# Fitting a nanobody to ribosomal protein uL22

Let's begin with the surface our nanobody covers: a largely helical patch with an adjoining loop, where lysine and arginine lie beside alanine, leucine and valine. It belongs to the large ribosomal subunit protein uL22 from an unclassified member of the Spirochaetota. Every structure and outcome I describe is computed, and none is measured.

Here is the target: MVARAEAKYVRISGRKVNKYGRAVKHLPYKEAKAALNLVTAHGARTLYKVMQSAVSNLMAKSKNIDEDTIKVDSVRVNEGPTLKRWRPRARGRADRIRKRTCHIEVIVSGEEIKK

And here is the starting binder: QVQLVESGGGLVQAGGSLRLSCAASGSDFIFDYMGWYRQAPGKQREVVATSVLYLASYYADSVKGRFTISRDNDKNTVDLQMNNLKPEDTADYYCRAVRNLPGDGELDYWGQGTQVTVSS

This is the structural model for those sequences.
Amino acid sequence: MVARAEAKYVRISGRKVNKYGRAVKHLPYKEAKAALNLVTAHGARTLYKVMQSAVSNLMAKSKNIDEDTIKVDSVRVNEGPTLKRWRPRARGRADRIRKRTCHIEVIVSGEEIKK
Amino acid sequence: QVQLVESGGGLVQAGGSLRLSCAASGSDFIFDYMGWYRQAPGKQREVVATSVLYLASYYADSVKGRFTISRDNDKNTVDLQMNNLKPEDTADYYCRAVRNLPGDGELDYWGQGTQVTVSS
Repeated sequence: MVARAEAKYVRISGRKVNKYGRAVKHLPYKEAKAALNLVTAHGARTLYKVMQSAVSNLMAKSKNIDEDTIKVDSVRVNEGPTLKRWRPRARGRADRIRKRTCHIEVIVSGEEIKK
Repeated sequence: QVQLVESGGGLVQAGGSLRLSCAASGSDFIFDYMGWYRQAPGKQREVVATSVLYLASYYADSVKGRFTISRDNDKNTVDLQMNNLKPEDTADYYCRAVRNLPGDGELDYWGQGTQVTVSS
């Protein structure tokens, strides 16, 4: 049984999130959860939330998922649009600022508890 | 060619300590995941502790508070400090290292193992 979750237009560099995603890909959920839960970096916290959403979606499909069989099947991080904004400056000038965004997808799998 | 070599096993009395070390050779990259597993006679191999790159470590419930995993990316090593050892910790201990590749690929390596015996 498989489920997914996604966050779009997350205001963080996709490169930072992707290195965390690569590190937890293919791990059992228990290991991935432990790895991410205590990390305060924005990218790790965001990935943690998307992973938790994917697991919640999996649990919604069946009340009998064996949590010990849950694993992270994939983490996909794609570049989103770069947000271009103007910041006012003294003397009437404005600077252009760029904020990178990304899209994060997590797919998880798990097995139902057998009798 | 990547090889993992464990060291530090041996015989120790209950309550004692050992430090296992695993050195990876032949790689020009940092592993995403390094960990220690163990297998007692007649039992399945189980995870003991893992170090996930840039992230926090995982410990099996049976070893929390007694074992500490540490990694040195410059030396490409992972160590397991085992304190307050119990006879139940007797097993072959194996080092594992994984590099995840783009797509679904991965490089997954295992060491030959090192024996730990804890006498009562």

Numbering runs sequentially along each chain, without an antibody scheme. All edits are in the binder, and each trial is compared with the best design so far, which I call the parent sequence.

## Trial 1: A to P at position 56

We start in CDR2, the binder's second recognition loop, where A56 rests against target A35 and shares a backbone hydrogen bond with it. Proline here underperforms badly in silico, leaving no reliable binding pose. It has no amide hydrogen and restricts the backbone, so it probably disrupts this arrangement of the loop.

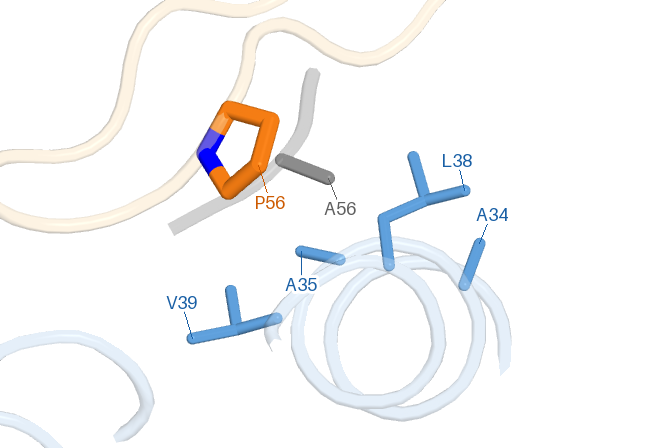
A to P at position 56, with the old side chain gray, the new one orange, and target A34, A35, L38 and V39 blue. Dashes in these pictures mark polar contacts in a single prediction; the discussion ignores those that don't recur across predictions.

## Trial 2: G to S at position 105

Over in CDR3, G105 has no lasting contact with the target. Serine in its place underperforms in silico. It finds no steady partner either, so the contacts leave this result unexplained.

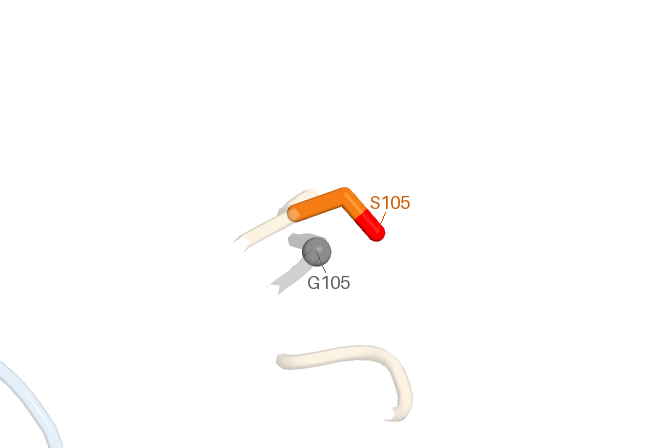
G to S at position 105, with no target residue near enough to draw.

## Trial 3: Y to Q at position 33, V to I at position 52, A to P at position 56

In CDR1, Y33 lies against target L27 and hydrogen-bonds to target E31. Binder V52 touches target A23, L27 and A35, while binder A56 holds target A35.

Together, the edits outperform the parent sequence in silico, and we carry all three forward. Q33 keeps target L27 and bonds to the backbone of target K25, I52 covers target A23 and L27, and P56 meets target L38 and V39. Binder T50 takes over the bond to target E31. Since proline did poorly alone, its companions probably let the loop settle differently, but we cannot divide the credit.

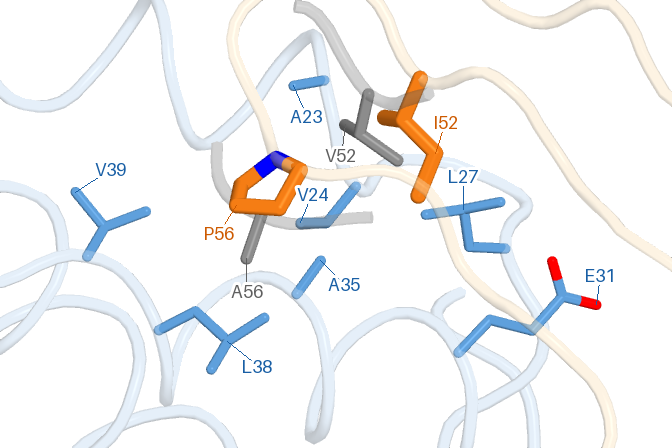
V to I at position 52 and A to P at position 56, with target A23, L27, A35, L38 and V39.

## Trial 4: L to R at position 55

Binder L55 nestles among target Y20, A23, A35 and L36. With arginine there, the design underperforms severely in silico. No dependable pose emerges, likely because a long, charged side chain is costly to bury in a hydrophobic pocket.

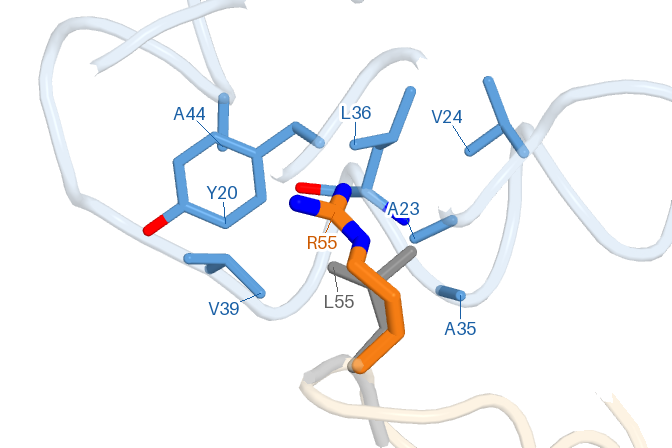
L to R at position 55, overlaid on the parent sequence's pose, with target Y20, A23, A35 and L36.

## Trial 5: P to I at position 56

The ring of P56 leans on target L38 and V39. In silico, isoleucine underperforms by a wide margin. It keeps those neighbours and restores the backbone bond to target A35, but binder D104 loses its links to target H26 and R76. Proline's rigidity may now matter more than the recovered bond.

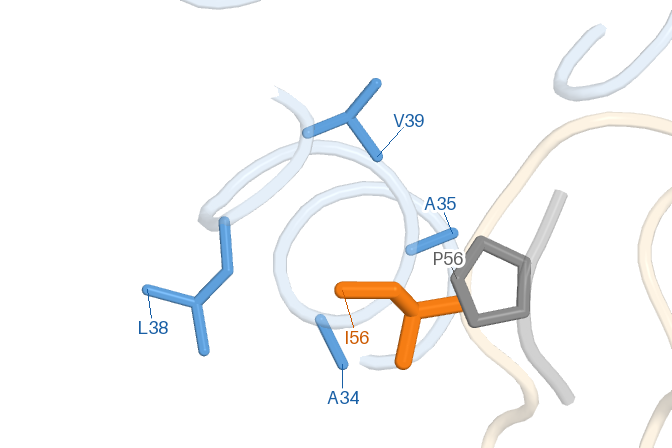
P to I at position 56, beside target A35, L38 and V39.

## Trial 6: E to K at position 106

In CDR3, E106 touches target H26 and hydrogen-bonds to it. The charge reversal outperforms in silico and joins the parent sequence. K106 stays against that histidine without the bond, while binder Q33 and N100 gain bonds to the backbone of target A23 and K25, respectively. The benefit may therefore be indirect, through better seating of the loops.

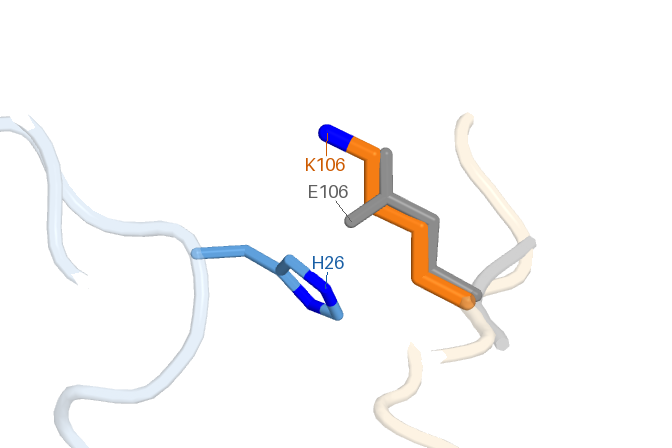
E to K at position 106, beside target H26.

## Trial 7: L to K at position 53, R to L at position 99, D to H at position 104

Binder L53 grazes target A23, and binder R99 sits near the similarly charged target R22. D104 hydrogen-bonds to target H26 and S74 and forms a salt bridge with target R76.

This combination roughly ties in silico, so the parent sequence stays. All the new side chains make only faint contact. Relief of repulsion might offset the lost salt bridge, or perhaps neither matters much.

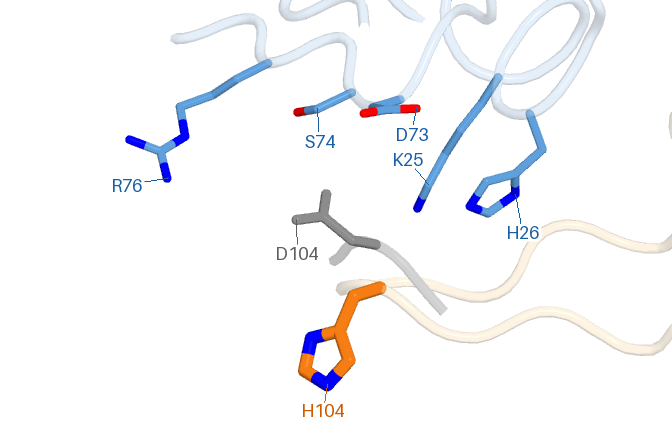
D to H at position 104, with target K25, H26, S74 and R76.

## Trial 8: T to F at position 50, P to N at position 56, G to S at position 105

T50 hydrogen-bonds to target E31, P56 rests on target L38 and V39, and G105 skims target K25 and H26. The variant underperforms heavily in silico. N56 bonds to the backbone of target A35 and N37, but F50 cannot replace threonine's hydrogen bond, and binder Q33 loses its bond to target K25. The losses seem to outweigh the gains, though no single edit can be blamed.

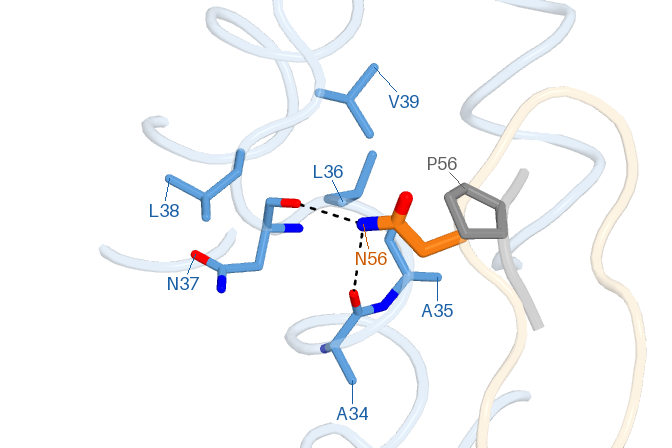
P to N at position 56, with target A35, N37, L38 and V39.

## Trial 9: I to R at position 30, Q to Y at position 33, P to A at position 56

Binder I30 has no regular partner. Q33 touches target L27 and bonds to the backbone of target A23 and K25, and P56 meets target L38 and V39.

In silico, this set underperforms the parent sequence. R30 also lacks a steady contact, Y33 keeps only target L27, and A56 regains the backbone bond to target A35. Losing glutamine's bonds or proline's shape could account for the decline.

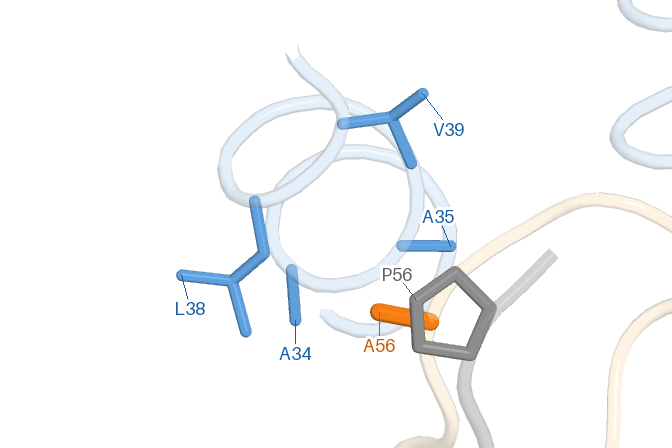
P to A at position 56, near target A35, L38 and V39.

## Trial 10: I to F at position 52, Y to D at position 54, D to Q at position 104

I52 covers target A23 and L27, Y54 lies along target K19, and D104 engages target H26, S74 and R76. The edited design underperforms drastically in silico, with no trustworthy pose. Phenylalanine may crowd the target's helical face, but we cannot separate that from the two changes in charge.

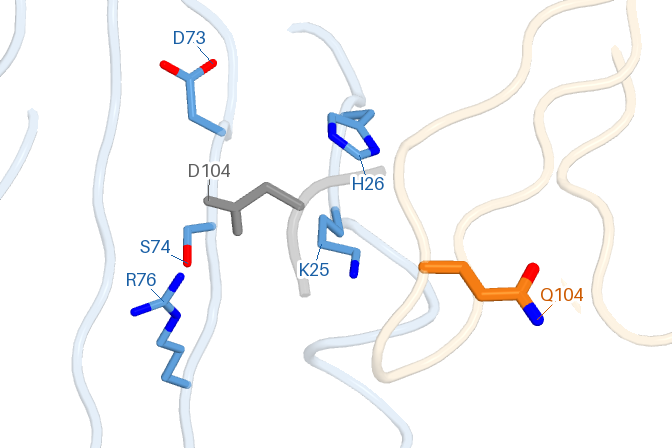
D to Q at position 104, overlaid on the parent sequence's pose, with target H26, S74 and R76.

## Trial 11: Y to Q at position 54

Now Y54, the neighbour of target K19, changes alone. Glutamine performs about equally in silico and is not kept. It only brushes target K19, Y20 and A23, which suggests that the aromatic ring is dispensable.

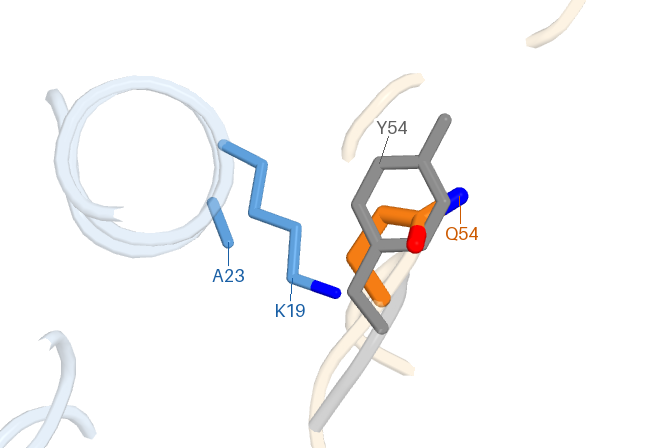
Y to Q at position 54, with target K19 and A23.

## Trial 12: G to Q at position 105

G105 makes glancing contact with target K25 and H26. Glutamine comes out roughly level in silico, and the parent sequence stands. Q105 scarcely reaches target H26, while small gains and losses elsewhere seem to cancel.

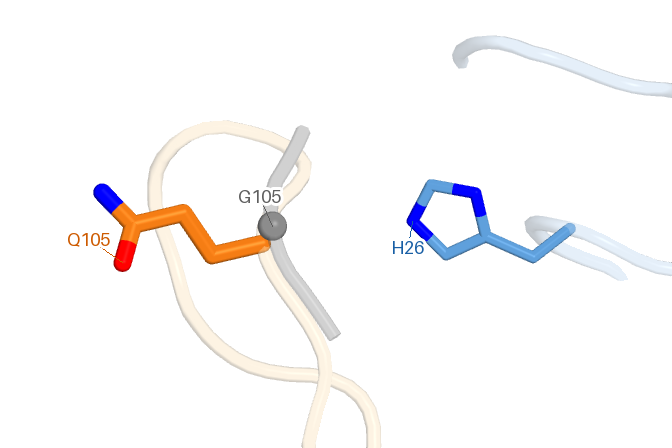
G to Q at position 105, near target H26.

## Trial 13: L to V at position 55

We return to L55, surrounded by target Y20, A23, A35 and L36. Valine underperforms in silico. It touches target Y20, A35 and V39 but misses target A23 and L36. Taken with the arginine result, this suggests that the pocket needs reach as well as hydrophobicity.

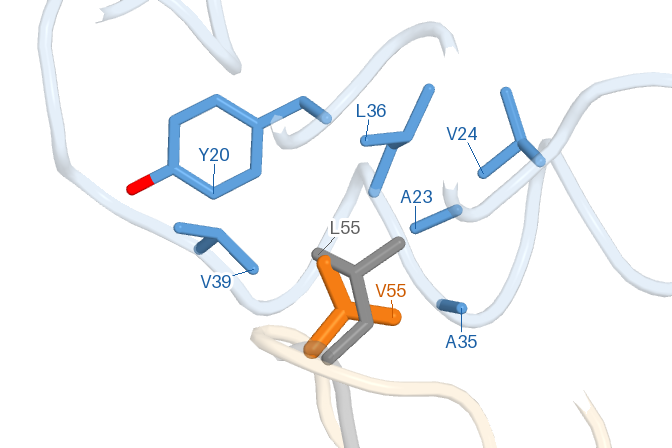
L to V at position 55, among target Y20, A23, A35, L36 and V39.

## Trial 14: N to D at position 100, P to E at position 102, K to Y at position 106

N100 hydrogen-bonds to target H26 and to the backbone of target R22 and K25. P102 lightly meets target K25, and K106 lies against target H26.

The trio underperforms sharply in silico. D100 and E102 form salt bridges with target K25 and R22, respectively, yet asparagine's bonds to the target backbone vanish, as do backbone bonds from binder L101, G103 and D104. Charge pairing appears to be a poor substitute for that network.

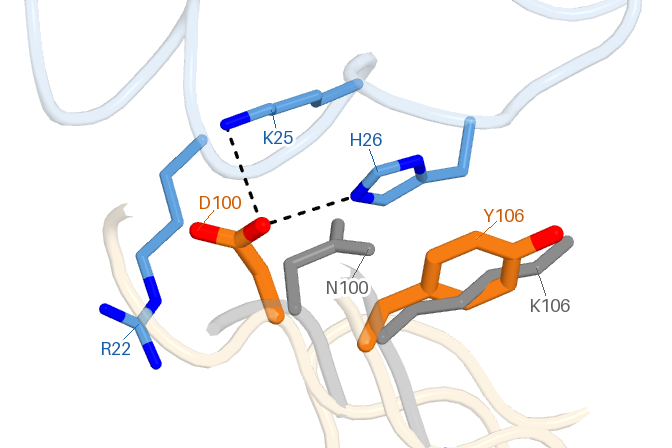
N to D at position 100 and K to Y at position 106, with target R22, K25 and H26.

## Trial 15: Y to H at position 58

In CDR2, Y58 spans target E31 and A34. The histidine version underperforms in silico. It retains only target E31, presumably because the smaller, more polar ring covers less of the helix.

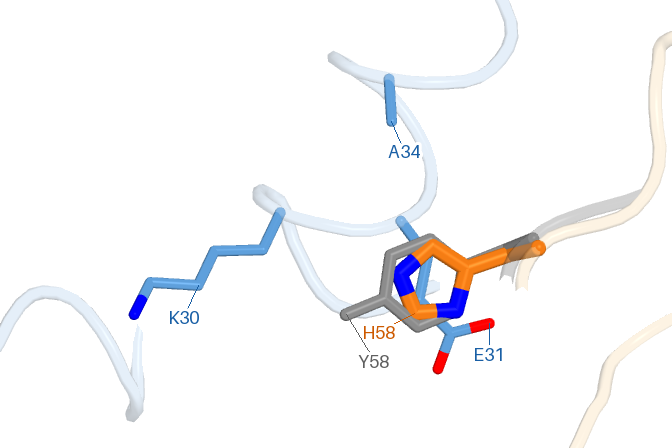
Y to H at position 58, with target K30, E31 and A34.

## Trial 16: D to N at position 32

In CDR1, D32 presses against target R22 and forms a salt bridge with it. In silico, asparagine greatly underperforms aspartate. It hardly touches that arginine, and binder Q33 and N100 lose some bonding to the target backbone. Because the shape changes so little, the missing charge is the likely cause.

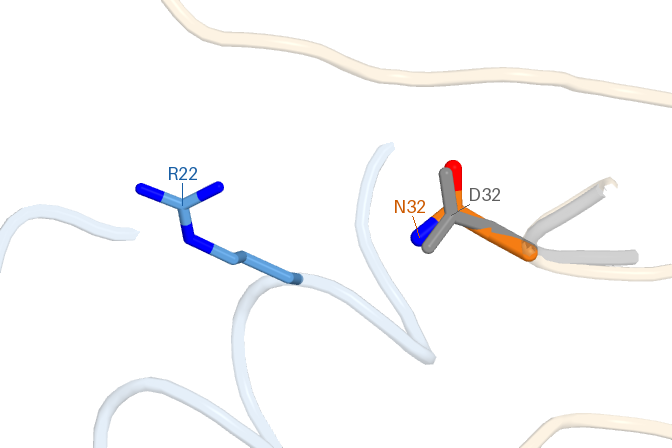
D to N at position 32, beside target R22.

## Trial 17: D to P at position 32, Y to R at position 58, K to R at position 106

Binder D32 pairs with target R22, Y58 covers target E31 and A34, and K106 touches target H26. This design underperforms by a long way in silico and has no convincing pose. Removing the acid is a plausible cause, given the previous trial, although the other edits may contribute.

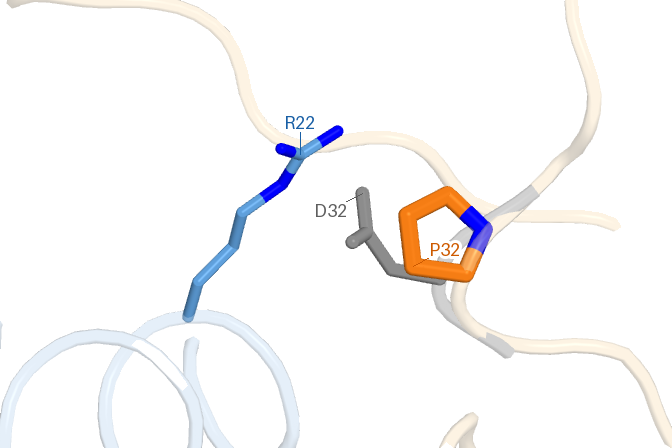
D to P at position 32, overlaid on the parent sequence's pose, with target R22.

## Trial 18: L to R at position 53

Binder L53 has only marginal contact with target A23. Arginine outperforms it in silico and is kept. R53 sits near target R22, a pairing of like charges that does not explain the gain. Meanwhile, binder Y54, L55 and Y58 pick up target Y20, V39 and K30, respectively, though L55 releases target A23. CDR2 may be settling more favorably, but similar shifts also accompanied poorer designs.

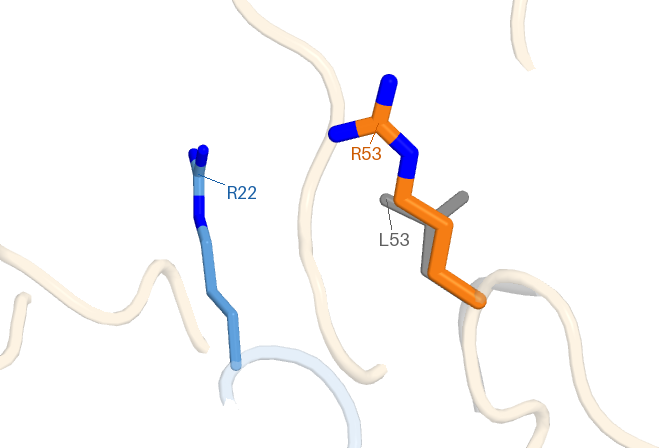
L to R at position 53, near target R22.

## The resulting design

The best design overall far outperforms the starting binder in silico. It carries Y to Q at position 33, V to I at position 52, L to R at position 53, A to P at position 56, and E to K at position 106.

Here is its sequence: QVQLVESGGGLVQAGGSLRLSCAASGSDFIFDQMGWYRQAPGKQREVVATSIRYLPSYYADSVKGRFTISRDNDKNTVDLQMNNLKPEDTADYYCRAVRNLPGDGKLDYWGQGTQVTVSS

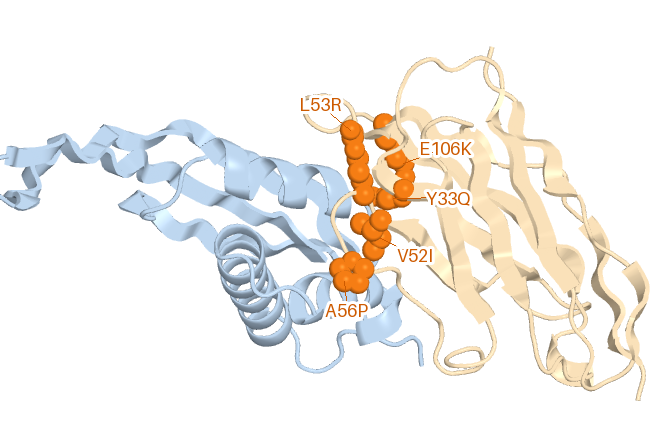
The whole final complex, with the target pale blue, the binder pale orange, and side chains that differ from the start as orange spheres.

## What this target wants from a binder

So what should you take away? The predictions favor an acid at binder position 32 to meet target R22, a leucine-sized hydrophobic side chain at 55, and a broad ring such as tyrosine at 58. They favor binder Q33, I52 and P56 as a set, combining bonds to the target backbone with hydrophobic contact. They also favor keeping the hydrogen bonds from binder N100 and its CDR3 neighbours to the target loop around K25 and H26.

Arginine at binder position 53 and lysine at 106 improve predicted binding for less obvious reasons, while 54 and 105 tolerate glutamine. The predictions argue against neutralizing position 32, charging or shortening 55, and trading the CDR3 network for salt bridges. Finally, they ask you to judge position 56 in context: avoid introducing proline alone, and keep it once its companions are in place.